Client: The surface my nanobody covers is a largely hydrophobic strand, with its surroundings, on sporulation protein YqfC from Candidatus Arthromitus.

The target sequence is: MGKFIDDIKDVMVNKLDIPREIVKNSYKVIIDGDEFITIENHKGILKFQSDEIILRVDGGNFIIKGSKFVIVYISGKTIKLMGNIRGVNYDQL

The starting binder is: EVQLVESGGGLVQPGGSLRLSCTTSTSLSDFRVNGWYRQAPGKQRELVASINENGGAFYADSMKGRFTISRDNARNTVFLEMNNLTTEDTAVYYCNAGRLRGREPLDEYWGQGTQVTVSS

A model of the two together, with the target as the first chain:
Amino acid sequence: MGKFIDDIKDVMVNKLDIPREIVKNSYKVIIDGDEFITIENHKGILKFQSDEIILRVDGGNFIIKGSKFVIVYISGKTIKLMGNIRGVNYDQL
Amino acid sequence: EVQLVESGGGLVQPGGSLRLSCTTSTSLSDFRVNGWYRQAPGKQRELVASINENGGAFYADSMKGRFTISRDNARNTVFLEMNNLTTEDTAVYYCNAGRLRGREPLDEYWGQGTQVTVSS
């Protein structure tokens, strides 16, 4: 289970032909049932409508479709929202 | 341009009550969400309560039944009423707000914090 440190070492030991700056800086999406969704490490909220939310994330846009979306909280690069989630999609740039 | 100012903190005995205020420099209608957070020494900042633009309130599980978030649009103020306080409620309390205007990204604003100390 101590794989996190090994993953960091793998990224930091990129003296090979892989990109030196492959740093795991990924966003995290947590969906609790069909009602709550939390996005960590987003890069901004581009659209927030009651039926569609668009977030900038590393490498593209994360889109949430549904109804009755409201913000539960925001804190730094984290947002939690509530609503009826119909679908999620990732559009790579 | 947007300023949030907390007040109402202080020293209180266990079982006591306090009301925190967060006064904003702009109309509350500019915000999609307002929140109260706290940070005790050596701990991470945690959500206490939030209130959305429709008046819906959300509470961390440990705060339910003891704390009430509300707002007064005429005074541009968001309140946190805290009852039955214990020493575990000792922390700096921060308010924040999220604003989304037109096509602009969501902007996040924080107050400077107000100390709440519960001491027997």
């Amino acid at each position: 289970m101590g794989k996190f440190i090994d993953d960091i070492k793998d990224v930091m030991v990129n003296k090979l032909d892989i990109p030196r700056e492959i740093v795991k800086n990924s966003y995290k999406v947590i969906i609790d049932g069909d009602e709550f969704i939390t996005i960590e490490n987003h890069k901004g909220i581009l659209k927030f409508q009651s039926d569609e939310i668009i977030l900038r994330v590393d490498g593209g846009n994360f889109i949430i479709k549904g109804s009755k979306f409201v913000i539960v909280y925001i804190s730094g690069k984290t947002i939690k929202l509530m609503g009826n989630i119909r679908g999620v999609n990732y559009d790579q740039l | 341009e947007v300023q949030l100012v907390e007040s109402g903190g202080g020293l209180v005995q266990p079982g006591g009550s306090l009301r925190l205020s967060c006064t904003t420099s702009t109309s509350l209608s500019d915000f999609r969400v307002n929140g109260w957070y706290r940070q005790a020494p050596g701990k991470q900042r945690e959500l206490v309560a939030s209130i959305n633009e429709n008046g819906g309130a959300f509470y961390a599980d440990s705060m339910k039944g003891r704390f009430t978030i509300s707002r007064d649009n005429a005074r541009n103020t968001v309140f946190l009423e805290m009852n039955n306080l214990t020493t575990e409620d000792t922390a700096v309390y921060y308010c924040n707000a999220g604003r989304l205007r037109g096509r602009e990204p969501l902007d996040e604003y924080w107050g400077q914090g107000t100390q709440v100390t519960v001491s027997s």

Consultant: However plausible they sound, all the structures and binding effects here are predictions, not measurements. Numbering is sequential along each chain, with no antibody scheme. Initially, binder Tyr37, Ser50 and Asn96 hydrogen-bond to the strand's backbone, while CDR3 reaches target Ile45 and Phe48. Each candidate is compared with the best design so far, the reference.

Client: In CDR3, Glu104 only grazes target Ile45. Should I expect E104G to leave binding intact, or change it?

Consultant: Expect a change for the better, making this the reference. Gly104 brushes target Leu46, Lys47 and Phe48. Binder Leu106 gains contact with target Ile71, though Arg32 loses its hydrogen bond to target Phe48. Glycine may let the loop settle more comfortably.

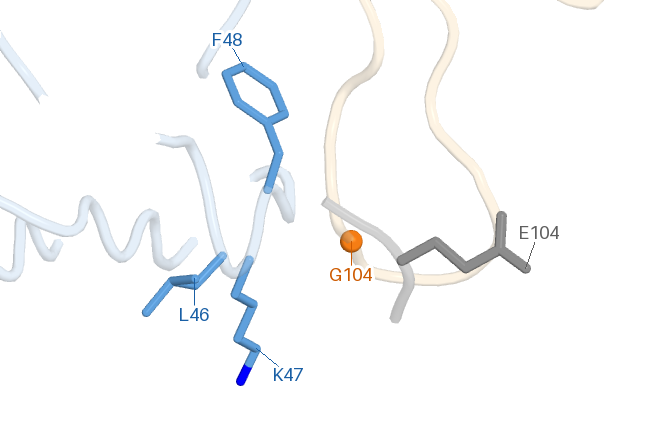
E104G is shown with the old residue gray, the new one orange, and target Leu46, Lys47 and Phe48 blue. Here and below, any dashes link polar atoms that lie close in one sampled model; some don't hold up in repeat predictions, and the text doesn't count them.

Client: Its neighbor Pro105 lightly touches target Ile45 and Leu46. What does P105E do to affinity?

Consultant: It raises predicted affinity and is kept. Glu105 rests against target Leu46, and Gly104 forms a backbone hydrogen bond with target Phe48, although binder Leu100 and Leu106 each lose a contact. Removing proline's ring perhaps frees the loop.

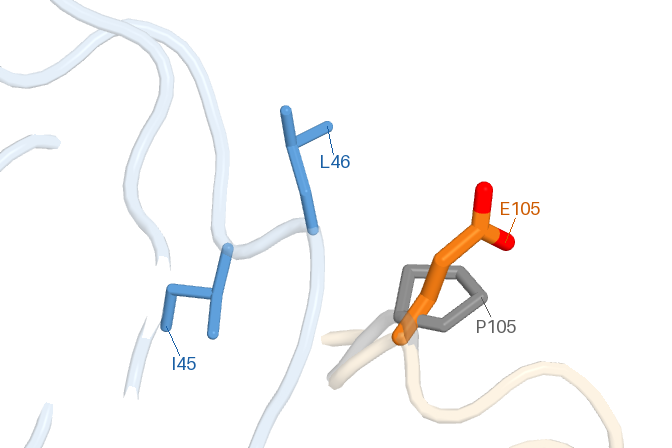
P105E is shown beside target Ile45 and Leu46.

Client: Arg32 in CDR1 hardly reaches target Ile71. Does R32I strengthen binding?

Consultant: Yes, modelled binding strengthens, and the edit carries forward. Ile32 packs against Ile71, which probably prefers a nonpolar partner. The binder shifts: Ser50 and Asn52 gain hydrogen bonds to target Ile71's backbone, while framework Tyr37 lets go of target Ile74 and Ser75.

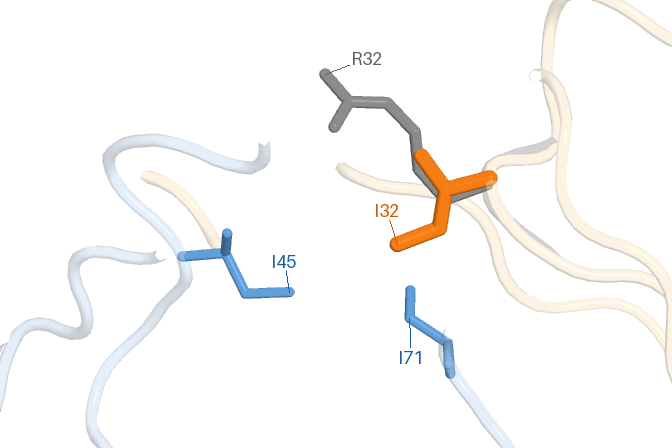
R32I is shown with target Ile45 and Ile71.

Client: Phe58 in CDR2 lies against target Phe36, Val72 and Met82. Is the interaction likely to be reinforced by F58M?

Consultant: No, it is predicted to be badly undermined. Met58 keeps only Val72, and the pose shifts, rearranging the hydrogen bonds along the strand. A broad ring seems necessary to span all three residues.

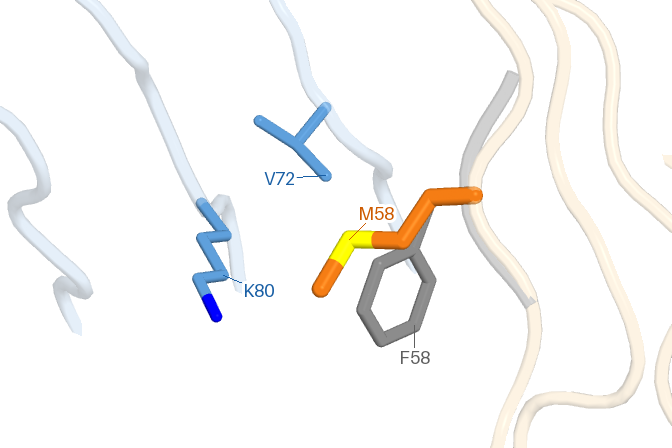
F58M is shown with target Val72 and Lys80.

Client: Binder Ala57 skims target Val70 and Met82, Gly98 skims Ile74, and Arg103's backbone hydrogen-bonds to target Arg56. Would swapping the reference for A57T+G98S+R103D improve our hit?

Consultant: Yes, a predicted improvement, and our new reference. In CDR3, Ser98 packs against target Ile74, while Asp103 has no lasting contact. Thr57 in CDR2 still only skims its partners. The added packing may help, but no single edit can take the credit.

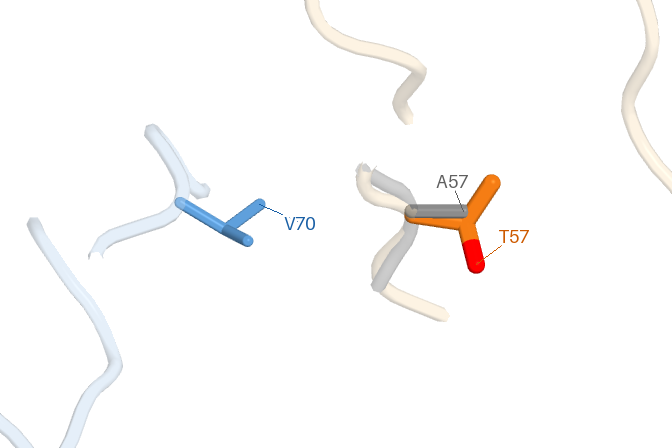
A57T is shown beside target Val70.

Client: Ser50 in CDR2 hydrogen-bonds to the backbone of target Ile71 and Val72. Should I expect S50R to leave binding intact?

Consultant: Expect a large change for the worse. Arg50 keeps the Val72 bond but trades the Ile71 bond for packing. Binder Asn52 gains a bond to target Phe69, yet Val33, Leu47 and Asn52 all lose packing with the strand. Arginine is probably too large here.

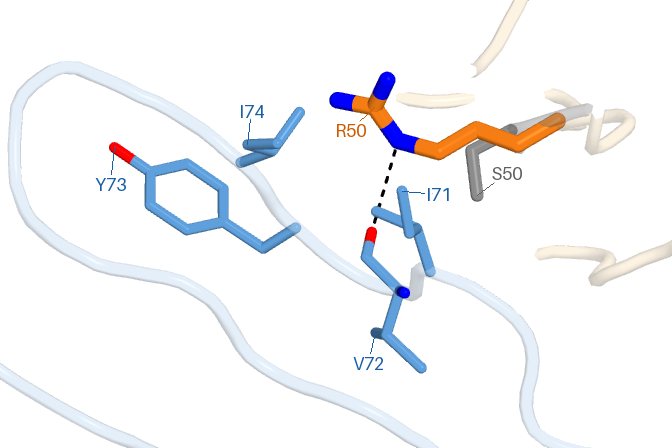
S50R is shown along target Ile71 through Ile74.

Client: Nearby, binder Asn52 sits against target Val70 and Ile71, hydrogen-bonding to the latter's backbone. What does N52Y do to affinity?

Consultant: It sharply reduces predicted affinity. No reliable pose emerges, so the new contacts are unknown. A rigid ring may not fit where the amide meets the strand.

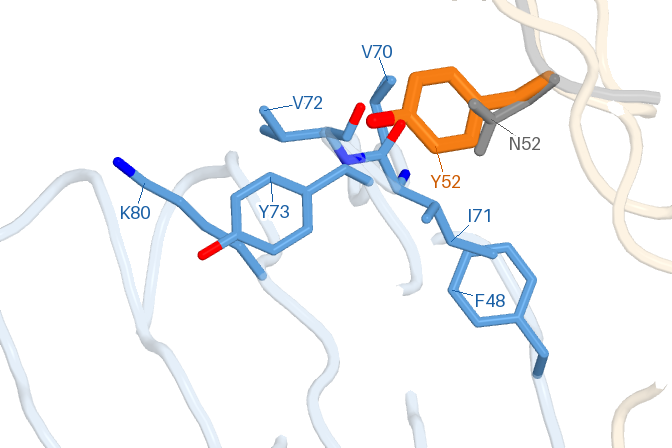
N52Y is overlaid on the reference pose near target Phe48, Val70, Ile71 and Val72.

Client: In the current reference, Gly104 makes a backbone-to-backbone hydrogen bond with target Ile45. Does G104V strengthen binding?

Consultant: No, computed binding gets weaker. Val104 contacts target Gly44 and Leu46, but the bond disappears, as does binder Leu100's packing against Ile45. A branched side chain may disfavor the loop shape glycine allows.

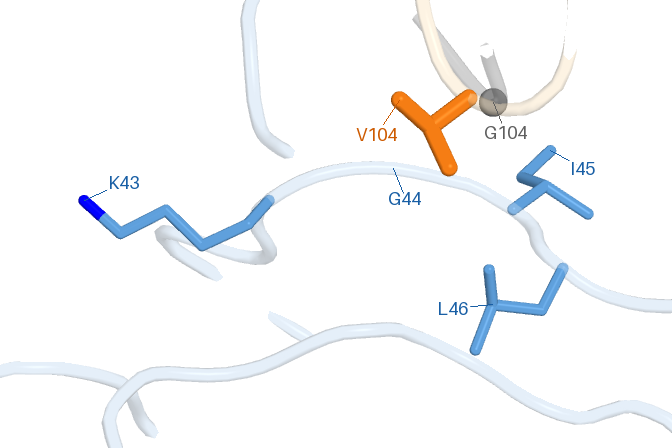
G104V is shown with target Lys43 through Leu46.

Client: Binder Ile32 nestles against target Ile71 and Ile74. Is I32L likely to reinforce the interaction?

Consultant: No, it is predicted to stay much as it is, so Ile32 remains. Leu32 keeps Ile71 and exchanges Ile74 for target Phe48, suggesting that either aliphatic shape suits this patch.

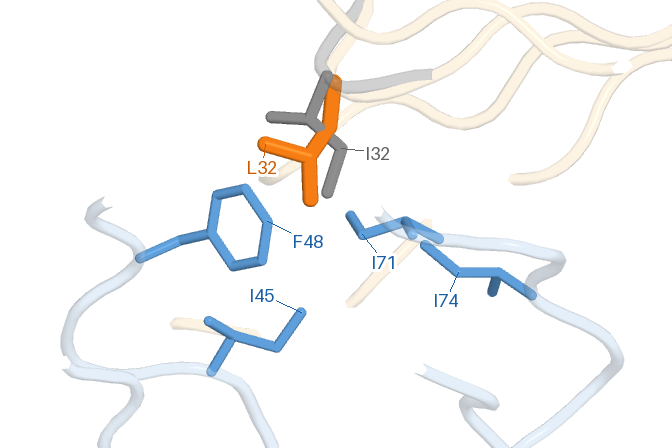
I32L is shown among target Ile45, Phe48, Ile71 and Ile74.

Client: Binder Asn52 holds target Val70 and Ile71, while Leu100 packs against target Ile45 and Gly104 bonds to its backbone. Would N52D+L100D+G104A improve our hit?

Consultant: No, a major predicted setback, with no trustworthy pose. Two negative charges beside hydrophobic residues could be costly, as could losing glycine, but this candidate cannot separate those effects.

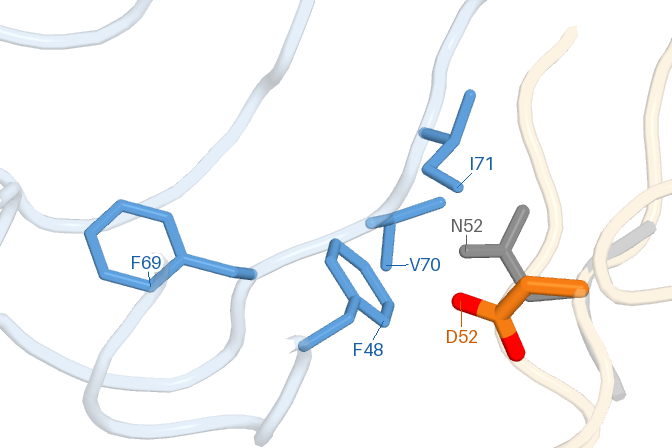
N52D is overlaid on the reference pose near target Phe48, Phe69, Val70 and Ile71.

Client: Binder Phe58 spans target Phe36, Val72 and Met82. Should I expect F58Y to change binding?

Consultant: Expect it to leave binding intact, so the reference stands. Tyr58 retains all three partners, which supports the idea that the ring matters.

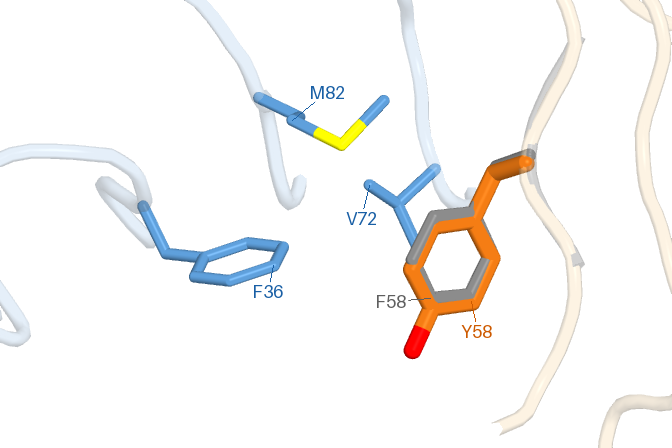
F58Y is shown against target Phe36, Val72 and Met82.

Client: Leu106 in CDR3 leans on target Ile45 and Ile74. What does L106F do to affinity?

Consultant: It leaves predicted affinity about the same and is not adopted. Phe106 keeps both partners and adds target His42, so there seems to be room for a ring but little reward.

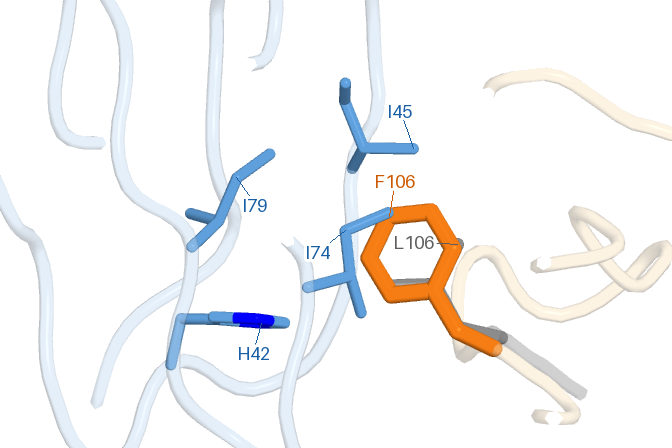
L106F is shown with target His42, Ile45, Ile74 and Ile79.

Client: Binder Leu100 also rests on target Ile45. Does L100V strengthen binding?

Consultant: No, modelled binding stays about the same, and Leu100 stays too. The shorter valine scarcely reaches Ile45, suggesting that this packing contributes little.

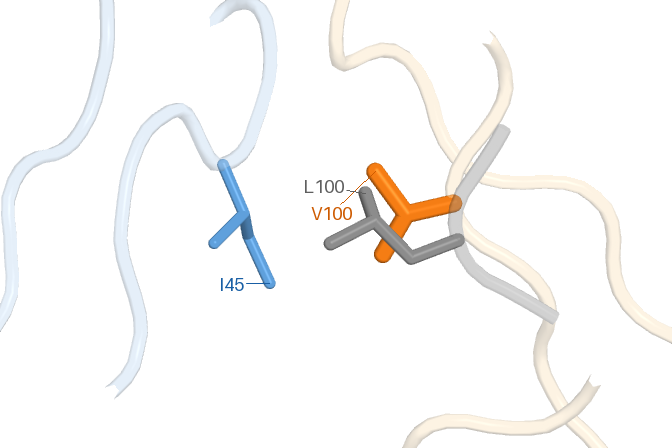
L100V is shown beside target Ile45.

Client: Returning to binder Gly104 and its backbone bond with target Ile45, is G104M likely to reinforce the interaction?

Consultant: No, it is predicted to undermine it. Met104 keeps the bond and adds packing with target Gly44, Leu46 and Arg56, so the contacts don't explain the loss. Since glutamate and valine also trail glycine, backbone freedom may be what counts.

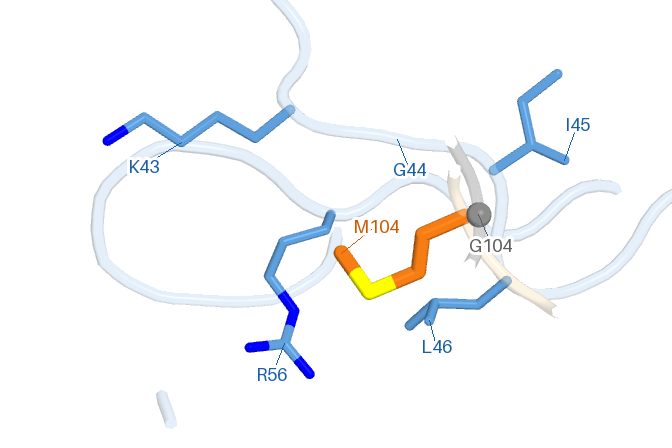
G104M is shown with target Gly44, Ile45, Leu46 and Arg56.

Client: Binder Ser50 bonds to target Ile71 and Val72, and Gly104 to Ile45. Glu108 in CDR3 touches target Ser75 and bonds to Gly76's backbone. Would S50K+G104Y+E108Y improve on the reference?

Consultant: No, the prediction is a severe setback, and the binder cannot be placed with confidence. Enlarging three hydrogen-bonding residues may crowd the interface, though the blame cannot be apportioned.

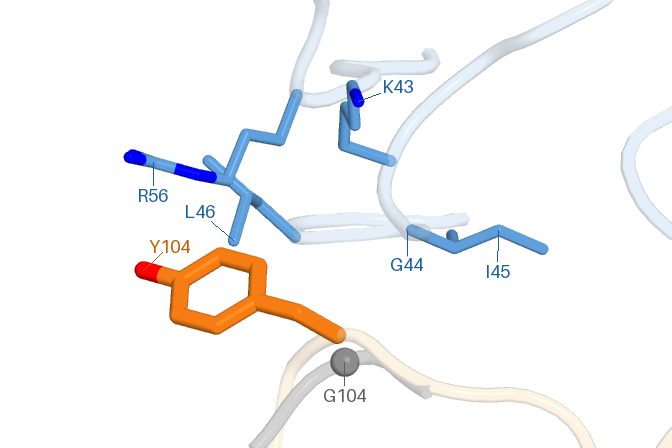
G104Y is overlaid on the reference pose near target Lys43 through Leu46 and Arg56.

Client: Binder Asn52 meets target Val70 and Ile71; Phe58 covers Phe36, Val72 and Met82; and Leu106 touches Ile45 and Ile74. Should I expect N52Q+F58Y+L106I to leave binding intact, or change it?

Consultant: Expect it roughly intact, with the reference unchanged. Gln52 packs against target Phe48 and Val70 and bonds to the backbone of Phe69 and Ile71. Tyr58 and Ile106 keep the same partners, while binder Ser98 loses its packing with Ile74. Preserving each side chain's character probably explains the tolerance.

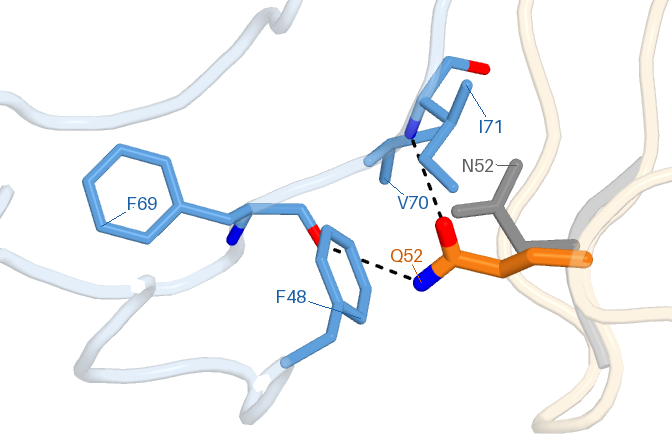
N52Q is shown with target Phe48, Phe69, Val70 and Ile71.

Client: Binder Ile32 contacts target Ile71 and Ile74, Gly56 in CDR2 grazes Val70, and Leu106 lies against Ile45 and Ile74. What does I32R+G56S+L106A do to affinity?

Consultant: It reduces predicted affinity. Arg32 packs against target Phe48 and Ile71, and Ser56 against Val70, but Ala106 merely brushes Ile74. Binder Ser50 and Glu108 lose their bonds to target Ile71 and Gly76, respectively. Reduced hydrophobic coverage is a plausible cause, though the edits are confounded.

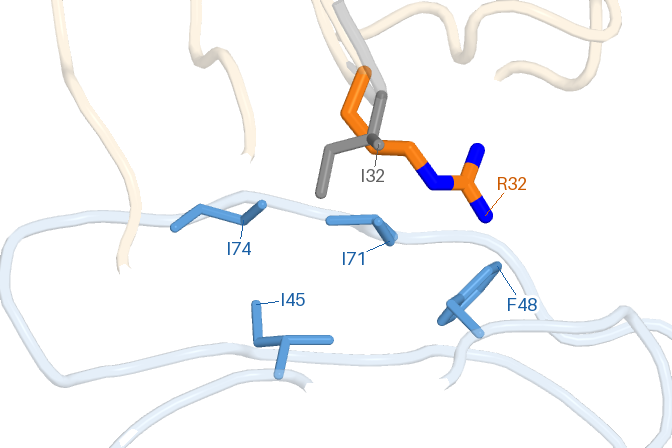
I32R is shown among target Ile45, Phe48, Ile71 and Ile74.

Client: Which design is best overall?

Consultant: The one carrying R32I+A57T+G98S+R103D+E104G+P105E. It is predicted to bind far better than the starting binder, with a confidently modelled interface.

Its sequence is: EVQLVESGGGLVQPGGSLRLSCTTSTSLSDFIVNGWYRQAPGKQRELVASINENGGTFYADSMKGRFTISRDNARNTVFLEMNNLTTEDTAVYYCNASRLRGDGELDEYWGQGTQVTVSS

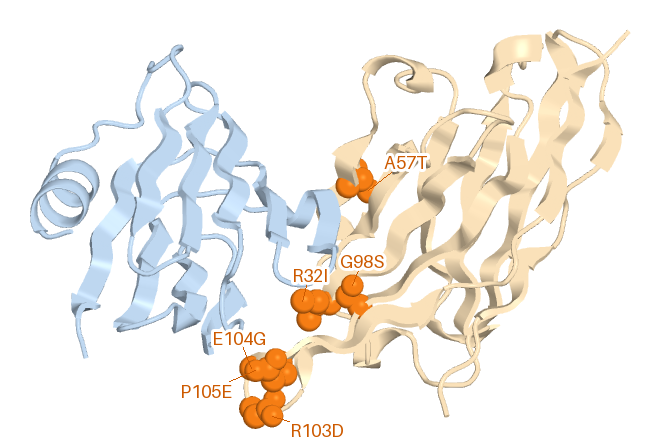
The final complex shows the target in pale blue, the binder in pale orange and the changed side chains as orange spheres.

Client: What does this target want from a binder, then?

Consultant: The predictions favor hydrophobic cover for its exposed side chains, together with hydrogen bonds to its backbone. On the binder, that means isoleucine or leucine at 32, with Val33, over the patch around target Ile71; an aromatic ring at 58 across target Phe36, Val72 and Met82; and a sizable hydrophobic residue at 106 against target Ile45 and Ile74. Position 100 accepts leucine or valine.

For the backbone bonds, they favor a small serine at binder position 50, an amide at 52 and glycine at 104, with Glu108 reaching target Gly76. They argue against long, charged residues at 50, a bulky ring at 52, losing the ring at 58, arginine at 32 and adding a side chain at 104, even one that makes extra contacts.